Interviewer: The target is S-adenosyl-L-homocysteine hydrolase from Sphingobium, possibly just one domain, and the binder is a nanobody.

Target sequence: MKIRGVLAAAAVTMSLAGMSSQAIAATCWAQNAVEAAQVRGFETMLMVATLRCQIKGVDLSGDYNAFVRSKRAVLTGVNDELRAKFVGQGLKGNAALDAYDRFVTSIANSYGSGIGAPSCGEFKTILDGANAAPASRSALLALALEVGSDPVRQSDRCAGARIALAN

Starting nanobody: QVQLVESGGGSVQAGGSLRLSCAASGVIFGILSMGWFRQAPGKQREFVAAIIFSDGATYYADSVKGRFTITRDNAKNTMYLQMDSLKPEDTAVYYCNAKRMDEDGELYNYWGQGTQVTVSS

In silico complex, binder last:
Amino acid sequence: MKIRGVLAAAAVTMSLAGMSSQAIAATCWAQNAVEAAQVRGFETMLMVATLRCQIKGVDLSGDYNAFVRSKRAVLTGVNDELRAKFVGQGLKGNAALDAYDRFVTSIANSYGSGIGAPSCGEFKTILDGANAAPASRSALLALALEVGSDPVRQSDRCAGARIALAN
Amino acid sequence: QVQLVESGGGSVQAGGSLRLSCAASGVIFGILSMGWFRQAPGKQREFVAAIIFSDGATYYADSVKGRFTITRDNAKNTMYLQMDSLKPEDTAVYYCNAKRMDEDGELYNYWGQGTQVTVSS
């Protein structure tokens, strides 16, 4: 389906008006959507790292494409769950797709700085592990958590989805 | 398919300047980055400069930092390489590159035909 990962540097319209917003019933992130975002963030981290390593003369696009191909059913399901989160907010059609695209773009931009990024050798190791992992949601989620993919703020999560990890 | 058309190469004396252009056409939706590589006779192709489309970040090889500037005209999907203070060591064929993500999420490289830059002492 239409996954247009055009990484336009969209000026984020500040959602400061949301500070006064009433609780819209489906605005918090349920656990399944948080997990979908964590896996999507992992896929996006791999994509951005592949682009950055090519700049340094290390082209891992073939390995990245192998990962996408071998995990396609899982990644499609994860992306569908993530898009469904935005439909659940009452967005319809293009508005829901636009919100999803802005969310994924924000993840890509967070990795684009390169600060704290693994070396291309370290990235190759991560990508090899991703390719070797089972094609399952739980395996990709474990990898996502291992690399710290956690794009949904704790404060944005529904109460049951806030992790009791030592904070 | 992405087509990349390079222009602006030529000959210049050391200390001079050139400006390379690369225009992207065809299926330009999904381009994530554009950049320049160069290949001197008998040497491997090497990275020169790149610009990331999402945030405009630029990267340069150490050998060209401070002398070369990569810029992008967002409206025309055209990338430029301003090359100042040119040295004979900059003599090479310069290749434009674009990395595009297709609708299935796969990444592909596209290359121009190359443009010759010759810097005489």
């Amino acid at each position: 389906m239409k996954i247009r990962g055009v990484l336009a540097a969209a000026a984020v319209t500040m959602s400061l008006a949301g500070m006064s917003s009433q609780a819209i019933a489906a605005t918090c992130w349920a656990q399944n959507a948080v997990e979908a975002a964590q896996v999507r963030g992992f896929e996006t981290m791999l994509m951005v790292a592949t682009l950055r390593c090519q700049i340094k003369g290390v082209d891992l696009s073939g390995d990245y494409n192998a990962f996408v191909r071998s995990k396609r059913a899982v990644l499609t399901g994860v992306n569908d769950e993530l898009r469904a989160k935005f439909v659940g907010q009452g967005l319809k059609g293009n508005a829901a797709l636009d919100a999803y695209d802005r969310f994924v773009t924000s993840i890509a931009n967070s990795y684009g700085s390169g600060i704290g990024a693994p070396s291309c050798g370290e990235f190759k190791t991560i990508l090899d592990g991703a390719n070797a992992a089972p094609a399952s949601r739980s395996a990709l989620l474990a990898l996502a958590l291992e690399v710290g993919s956690d794009p949904v703020r704790q404060s944005d999560r529904c109460a049951g989805a806030r992790i009791a990890l030592a904070n | 398919q992405v087509q990349l058309v390079e222009s602006g190469g030529g000959s210049v004396q050391a200390g001079g300047s050139l400006r390379l252009s690369c225009a992207a056409s065809g299926v330009i939706f999904g381009i994530l980055s554009m950049g320049w590589f160069r290949q001197a006779p008998g040497k491997q192709r090497e990275f020169v400069a790149a610009i990331i489309f999402s945030d405009g970040a630029t990267y340069y090889a150490d050998s060209v930092k401070g002398r070369f500037t990569i810029t992008r005209d967002n409206a025309k999907n055209t990338m430029y390489l301003q090359m100042d203070s040119l040295k004979p060591e900059d003599t090479a064929v310069y290749y434009c590159n674009a990395k595009r993500m297709d609708e299935d999420g796969e990444l592909y490289n596209y290359w121009g035909q190359g443009t010759q830059v010759t810097v005489s002492s």

Where does the nanobody sit?

Designer: On a largely helical surface, where the target's hydrophobic Met47, Leu51 and Ile55 lie near its polar Arg52, Gln54, Asn65, Arg69 and Arg72. Numbering runs sequentially along each chain, not by an antibody scheme. Every structure and binding outcome here is predicted, not measured.

Interviewer: What does Lys99Val do, in the nanobody's CDR3 loop?

Designer: It greatly improves predicted binding, and this mutant becomes the reference. Lysine lies against target Leu51 and Gln54, hydrogen-bonds to Gln54 and Ser61, and forms a salt bridge with Asp59. Valine keeps only the Leu51 contact, and the nanobody repositions. A compact hydrophobic group may suit that spot better than a long, charged one that is costly to pull out of water.

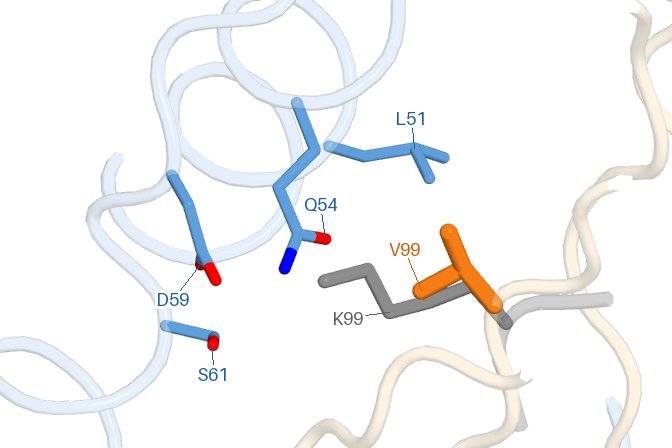
Lys99Val beside target Leu51, Gln54, Asp59 and Ser61, with the old side chain gray, the new one orange and target residues blue. In every panel, a dashed line is a polar contact in that particular model; the text counts only contacts that most of the models share.

Interviewer: And Leu32Gln and Ser33Met in CDR1, with Ser54Ala in CDR2 and Asn109Thr in CDR3?

Designer: Predicted binding improves, so all four carry forward. As the pose adjusts, binder residue 32 moves from target Leu51 to Met47. Met33 rests on target Leu51 and Ile55, which serine only grazed, and Ala54 reaches Met47. The binder's Thr109 hydrogen-bonds to target Gln54, and its Ile52 gains contact with Arg52. Fuller hydrophobic coverage may help, but no single mutation can take the credit.

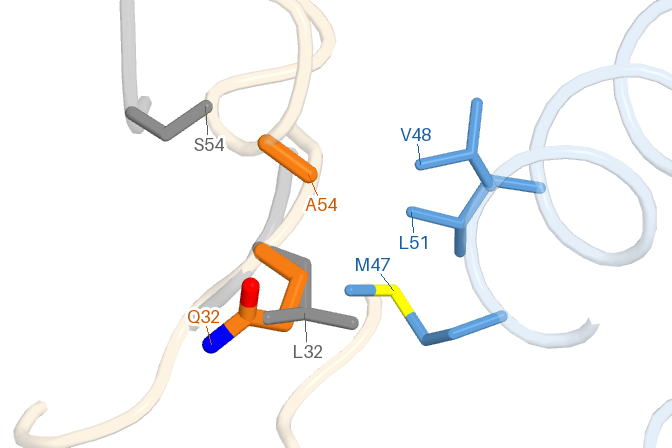
Ser54Ala and Leu32Gln near target Met47, Val48 and Leu51, with the old binder superimposed on the new pose.

Interviewer: What about Ile52Trp, in CDR2?

Designer: That sharply reduces predicted binding. Isoleucine nestles against target Leu51, Arg52 and Ile55. Tryptophan keeps Leu51 but otherwise turns to target Met47, Val48 and Asn109, hydrogen-bonding to the last. The rigid ring is probably too bulky for the space isoleucine fills, and its new partners don't compensate.

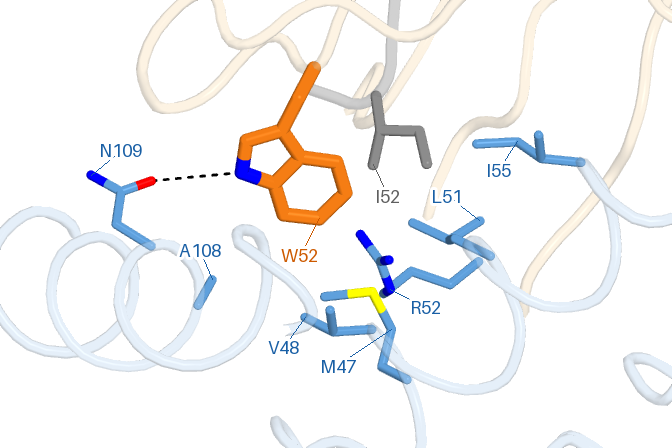
Ile52Trp among target Met47, Val48, Leu51, Arg52, Ile55 and Asn109.

Interviewer: How do Met101Leu and Asp104Leu fare together in CDR3?

Designer: Predicted binding is essentially unchanged, so the reference stays. Leu101 only brushes target Met47, where methionine made firm contact, and binder Ile52 loses its contact with target Arg52. Residue 104 keeps its hydrogen bond to target Arg72, which comes from the backbone and so needs no particular side chain.

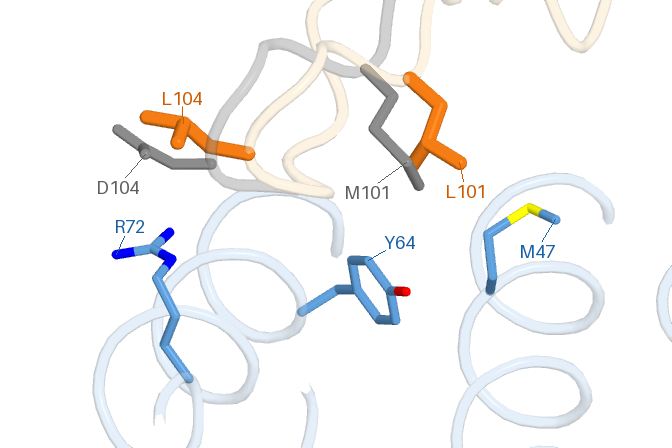
Asp104Leu and Met101Leu near target Met47, Tyr64 and Arg72.

Interviewer: What happens with Gln32Pro, in CDR1?

Designer: Predicted binding drops steeply. Glutamine lies against target Met47, whereas proline meets Leu51 in an altered pose. Leucine also contacted Leu51 from here, so that partner is unlikely to be the problem. Proline restricts the backbone and lacks an amide hydrogen, which may distort the loop.

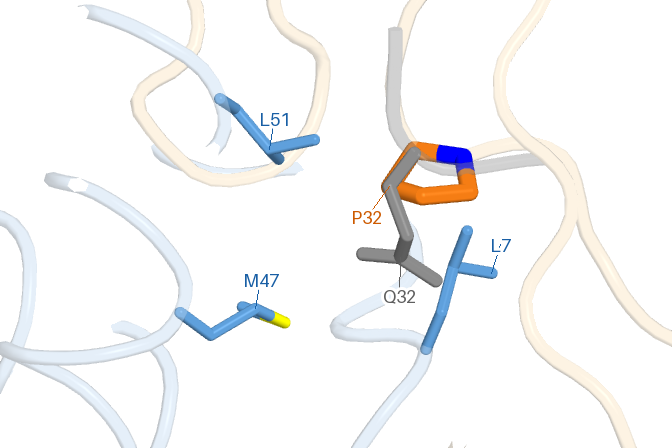
Gln32Pro with target Leu7, Met47 and Leu51.

Interviewer: And Glu106Leu, in CDR3?

Designer: It leaves predicted binding about level, and isn't kept. Glutamate forms salt bridges with target Arg69 and Arg72. Leucine gives those up, stays against Asn65 and Arg69, and adds Val68. Nonpolar contact apparently substitutes for charge pairing here.

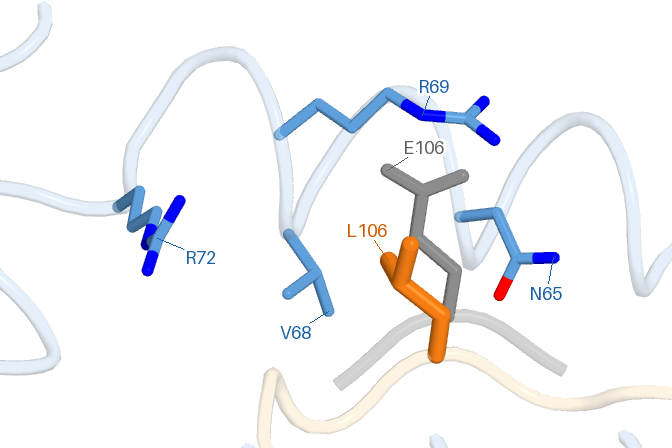
Glu106Leu beside target Asn65, Val68, Arg69 and Arg72.

Interviewer: What about its neighbours, Leu107Met with Tyr108Phe?

Designer: The pair greatly reduces predicted binding. Methionine keeps leucine's contacts with target Met47, Thr50 and Tyr64 and the backbone hydrogen bond to Asn65, and adds Leu51. Phe108 loses tyrosine's light touch on target Asn65 and Arg69. The nanobody also shifts: its Asp104 gains a salt bridge with target Arg72, but its Ile52 comes away from Leu51, Arg52 and Ile55. That distant loss may be the cost, though either mutation could cause it.

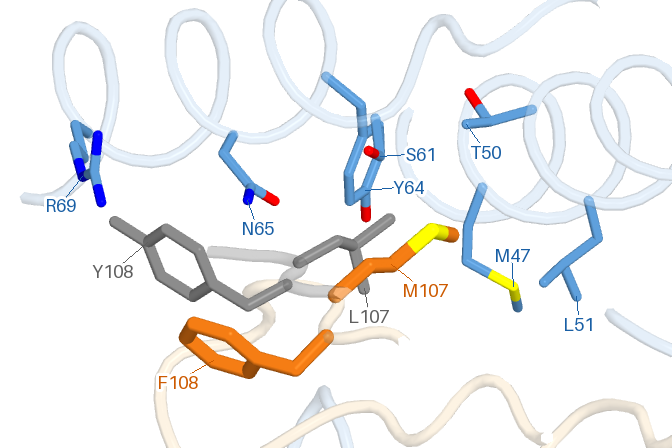
Leu107Met and Tyr108Phe near target Met47, Thr50, Leu51, Tyr64, Asn65 and Arg69.

Interviewer: In CDR2, what do Asp55Ala and Thr58Ile do?

Designer: They improve predicted binding, and this mutant becomes the reference. Aspartate forms a salt bridge with target Arg52 and touches Gly112, while alanine sits against Val48 instead. Residue 58 has no stable target contact in either form. In the adjusted pose, binder Ala57 meets target Gly112 and binder Tyr59 leans on Arg52. Shedding a charge may let the loop settle closer, but an indirect effect of Ile58 is also possible.

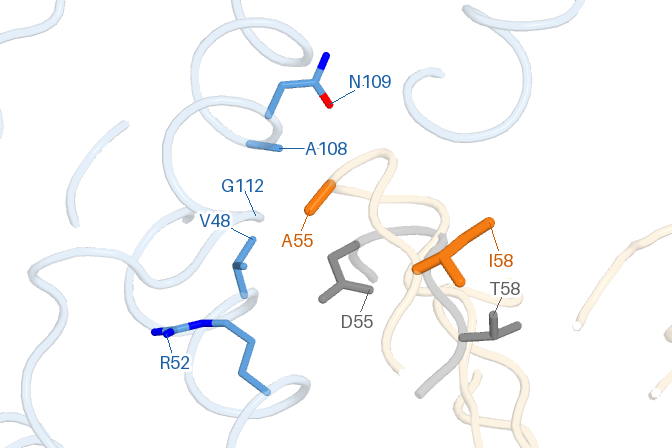
Asp55Ala and Thr58Ile near target Val48, Arg52, Asn109 and Gly112.

Interviewer: What about Ile52Leu, in the same loop?

Designer: There is no real change in predicted binding, so isoleucine stays. Leucine holds on to target Leu51 but loses Arg52 and Ile55. Alongside the tryptophan result, this suggests that a medium aliphatic side chain matters more than the exact contacts.

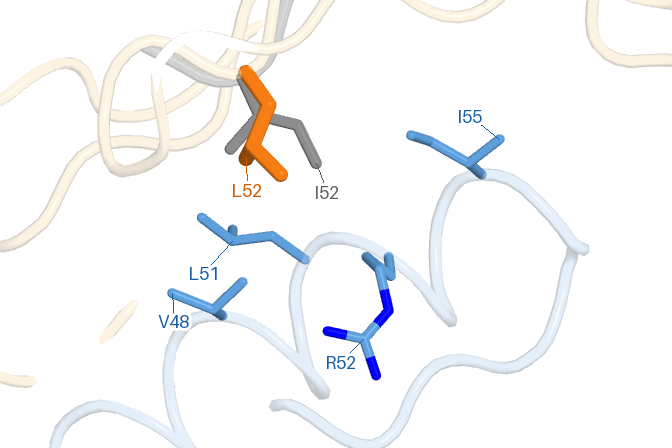
Ile52Leu beside target Val48, Leu51, Arg52 and Ile55.

Interviewer: And Met34Val, in CDR1?

Designer: Predicted binding holds steady, and the reference stands. Neither side chain has a lasting target contact. The pose moves, though, separating binder Ala55, Ala57 and Tyr59 from target Val48, Gly112 and Arg52, respectively. Those recently gained contacts therefore look dispensable.

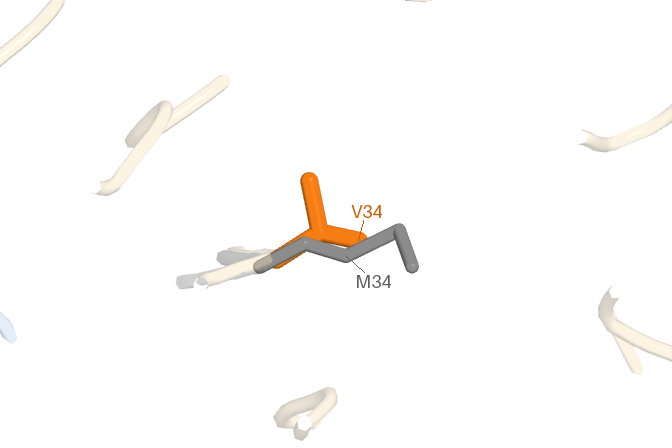
Met34Val, with no target residue close enough to draw.

Interviewer: How about Tyr59Asp in CDR2, with Glu103Tyr, Leu107Tyr and Thr109Asn in CDR3?

Designer: Together they reduce predicted binding. Binder Tyr59 covers target Arg52 and Ile55 and hydrogen-bonds to the Gly112 backbone, while aspartate offers only a salt bridge to Arg52. Residue 103 loses a faint contact with target Lys2. Tyr107 adds target Leu51, Gln54 and Ser61, and residue 109 still hydrogen-bonds to Gln54. Losing the ring at 59 or crowding at 107 could be responsible, but the pose shifts and the effects can't be separated.

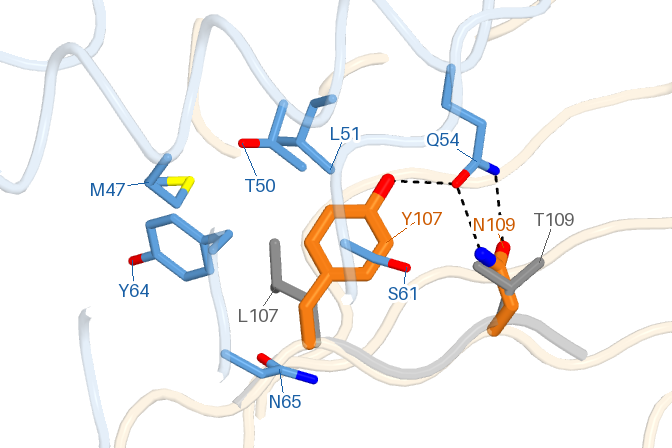
Leu107Tyr and Thr109Asn near target Thr50, Leu51, Gln54, Ser61, Tyr64 and Asn65.

Interviewer: What does Met101Gln do, in CDR3?

Designer: It makes little difference to predicted binding and isn't carried forward. Methionine rests on target Gly5 and Met47, whereas glutamine merely skims Met47 and Tyr64. As with leucine here, looser contact seems to cost little.

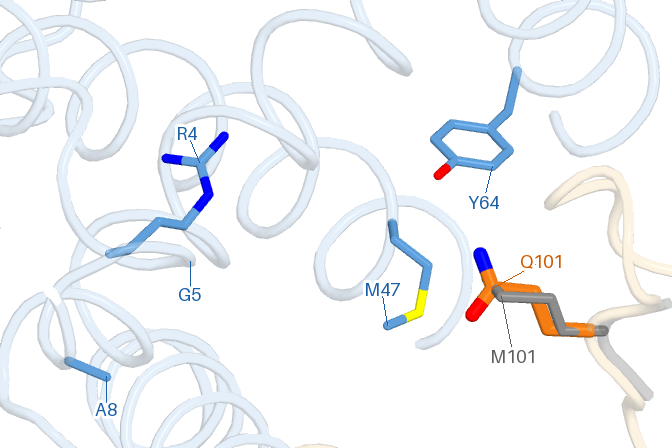
Met101Gln near target Gly5, Ala8, Met47 and Tyr64.

Interviewer: And Phe53Lys, in CDR2?

Designer: Predicted binding is about the same, so phenylalanine remains. It only grazes target Ala11 and Val12, and lysine only grazes target Asn109, with neighbouring contacts reshuffling as the pose moves. The position seems peripheral enough to accept a ring or a charge.

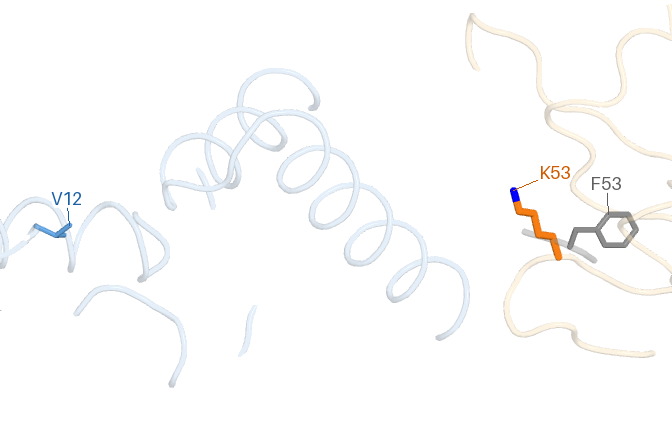
Phe53Lys near target Val12.

Interviewer: What about Asp102Gln, in CDR3?

Designer: The mutant matches the reference in predicted binding and doesn't replace it. Neither residue engages the target steadily. Nearby, binder Asp104 picks up a salt bridge with target Arg72, to no evident benefit.

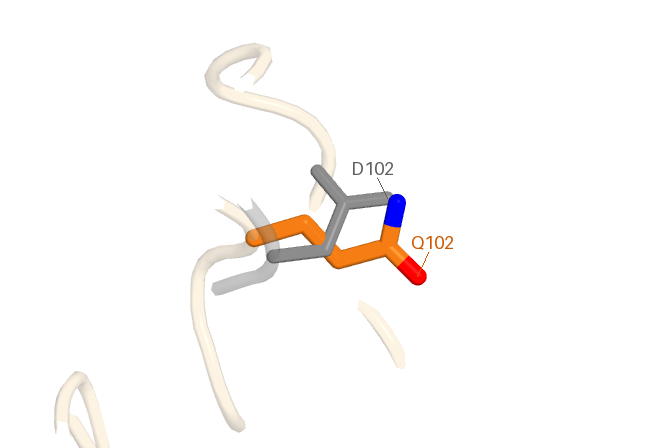
Asp102Gln, with no target residue near enough to show.

Interviewer: How do Ile31Val in CDR1 and Tyr108Pro in CDR3 fare?

Designer: Predicted binding falls heavily. Ile31 loses a marginal contact with target Val12, Tyr108 loses equally light ones with Asn65 and Arg69, and the nanobody shifts. Such small losses don't explain the drop. Both mutants that replace Tyr108 fare badly, hinting that it supports CDR3's shape, but neither changes it alone.

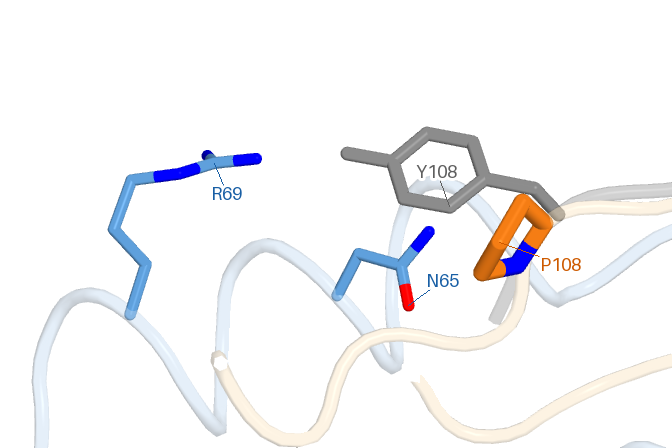
Tyr108Pro near target Asn65 and Arg69.

Interviewer: And Met33Ser in CDR1 with Ile52Leu in CDR2?

Designer: Predicted binding barely moves, and neither is kept. Serine gives up methionine's hold on target Leu51 and Ile55, only brushing Leu51. Leu52 contacts target Leu51 and Arg52 but not Ile55, and binder Gln32 moves onto Leu51. Since Ile52Leu alone is also neutral, Met33 appears replaceable, perhaps because its neighbours cover Leu51.

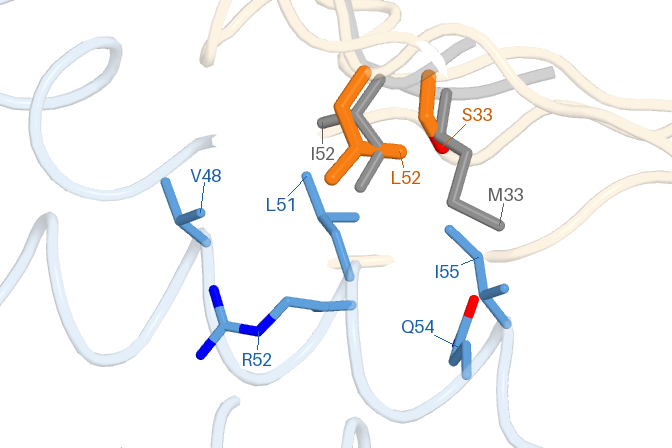
Ile52Leu and Met33Ser near target Val48, Leu51, Arg52, Gln54 and Ile55.

Interviewer: Which design comes out best overall?

Designer: The one carrying Leu32Gln, Ser33Met, Ser54Ala, Asp55Ala, Thr58Ile, Lys99Val and Asn109Thr. Its predicted binding is greatly improved over the start, and its interface is modelled with confidence.

Final nanobody: QVQLVESGGGSVQAGGSLRLSCAASGVIFGIQMMGWFRQAPGKQREFVAAIIFAAGAIYYADSVKGRFTITRDNAKNTMYLQMDSLKPEDTAVYYCNAVRMDEDGELYTYWGQGTQVTVSS

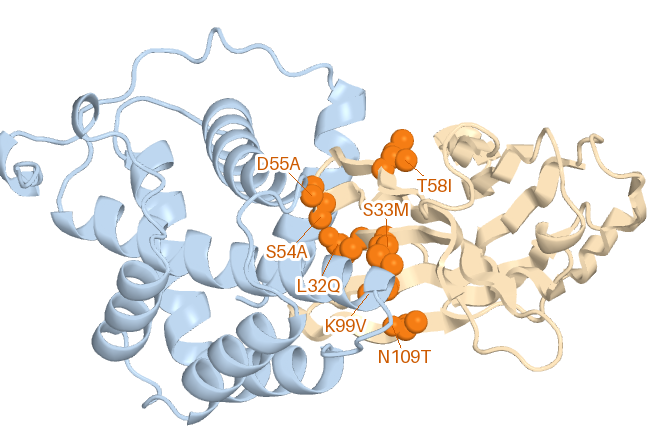
The final complex, with the target pale blue, the binder pale orange and side chains that differ from the start as orange spheres.

Interviewer: So what does this target want from a binder?

Designer: The predictions favor modestly sized hydrophobic side chains over the target's Met47, Leu51 and Ile55. The clearest choices are valine rather than lysine at binder position 99, and isoleucine or leucine at 52. The binder's Met33 and framework Phe47, with Ala50 and Ala54, complete the cover. They also favor the pairing of Ala55 with Ile58.

Around that core, the best model has binder Tyr59 across target Arg52 and Ile55, Leu107 against Thr50 and Tyr64, and Thr109 hydrogen-bonded to Gln54. Backbone bonds from binder 104 and 107 reach target Arg72 and Asn65. Binder positions 34, 53, 101, 102, 104 and 106 tolerate the substitutions tried.

The predictions argue against tryptophan at binder position 52 and proline at 32. They also suggest caution in replacing Tyr59, Leu107 or Tyr108, although that evidence comes from combined mutations. Salt bridges earn little here, so the predictions favor a snug hydrophobic fit and undisturbed loops over extra charge pairs.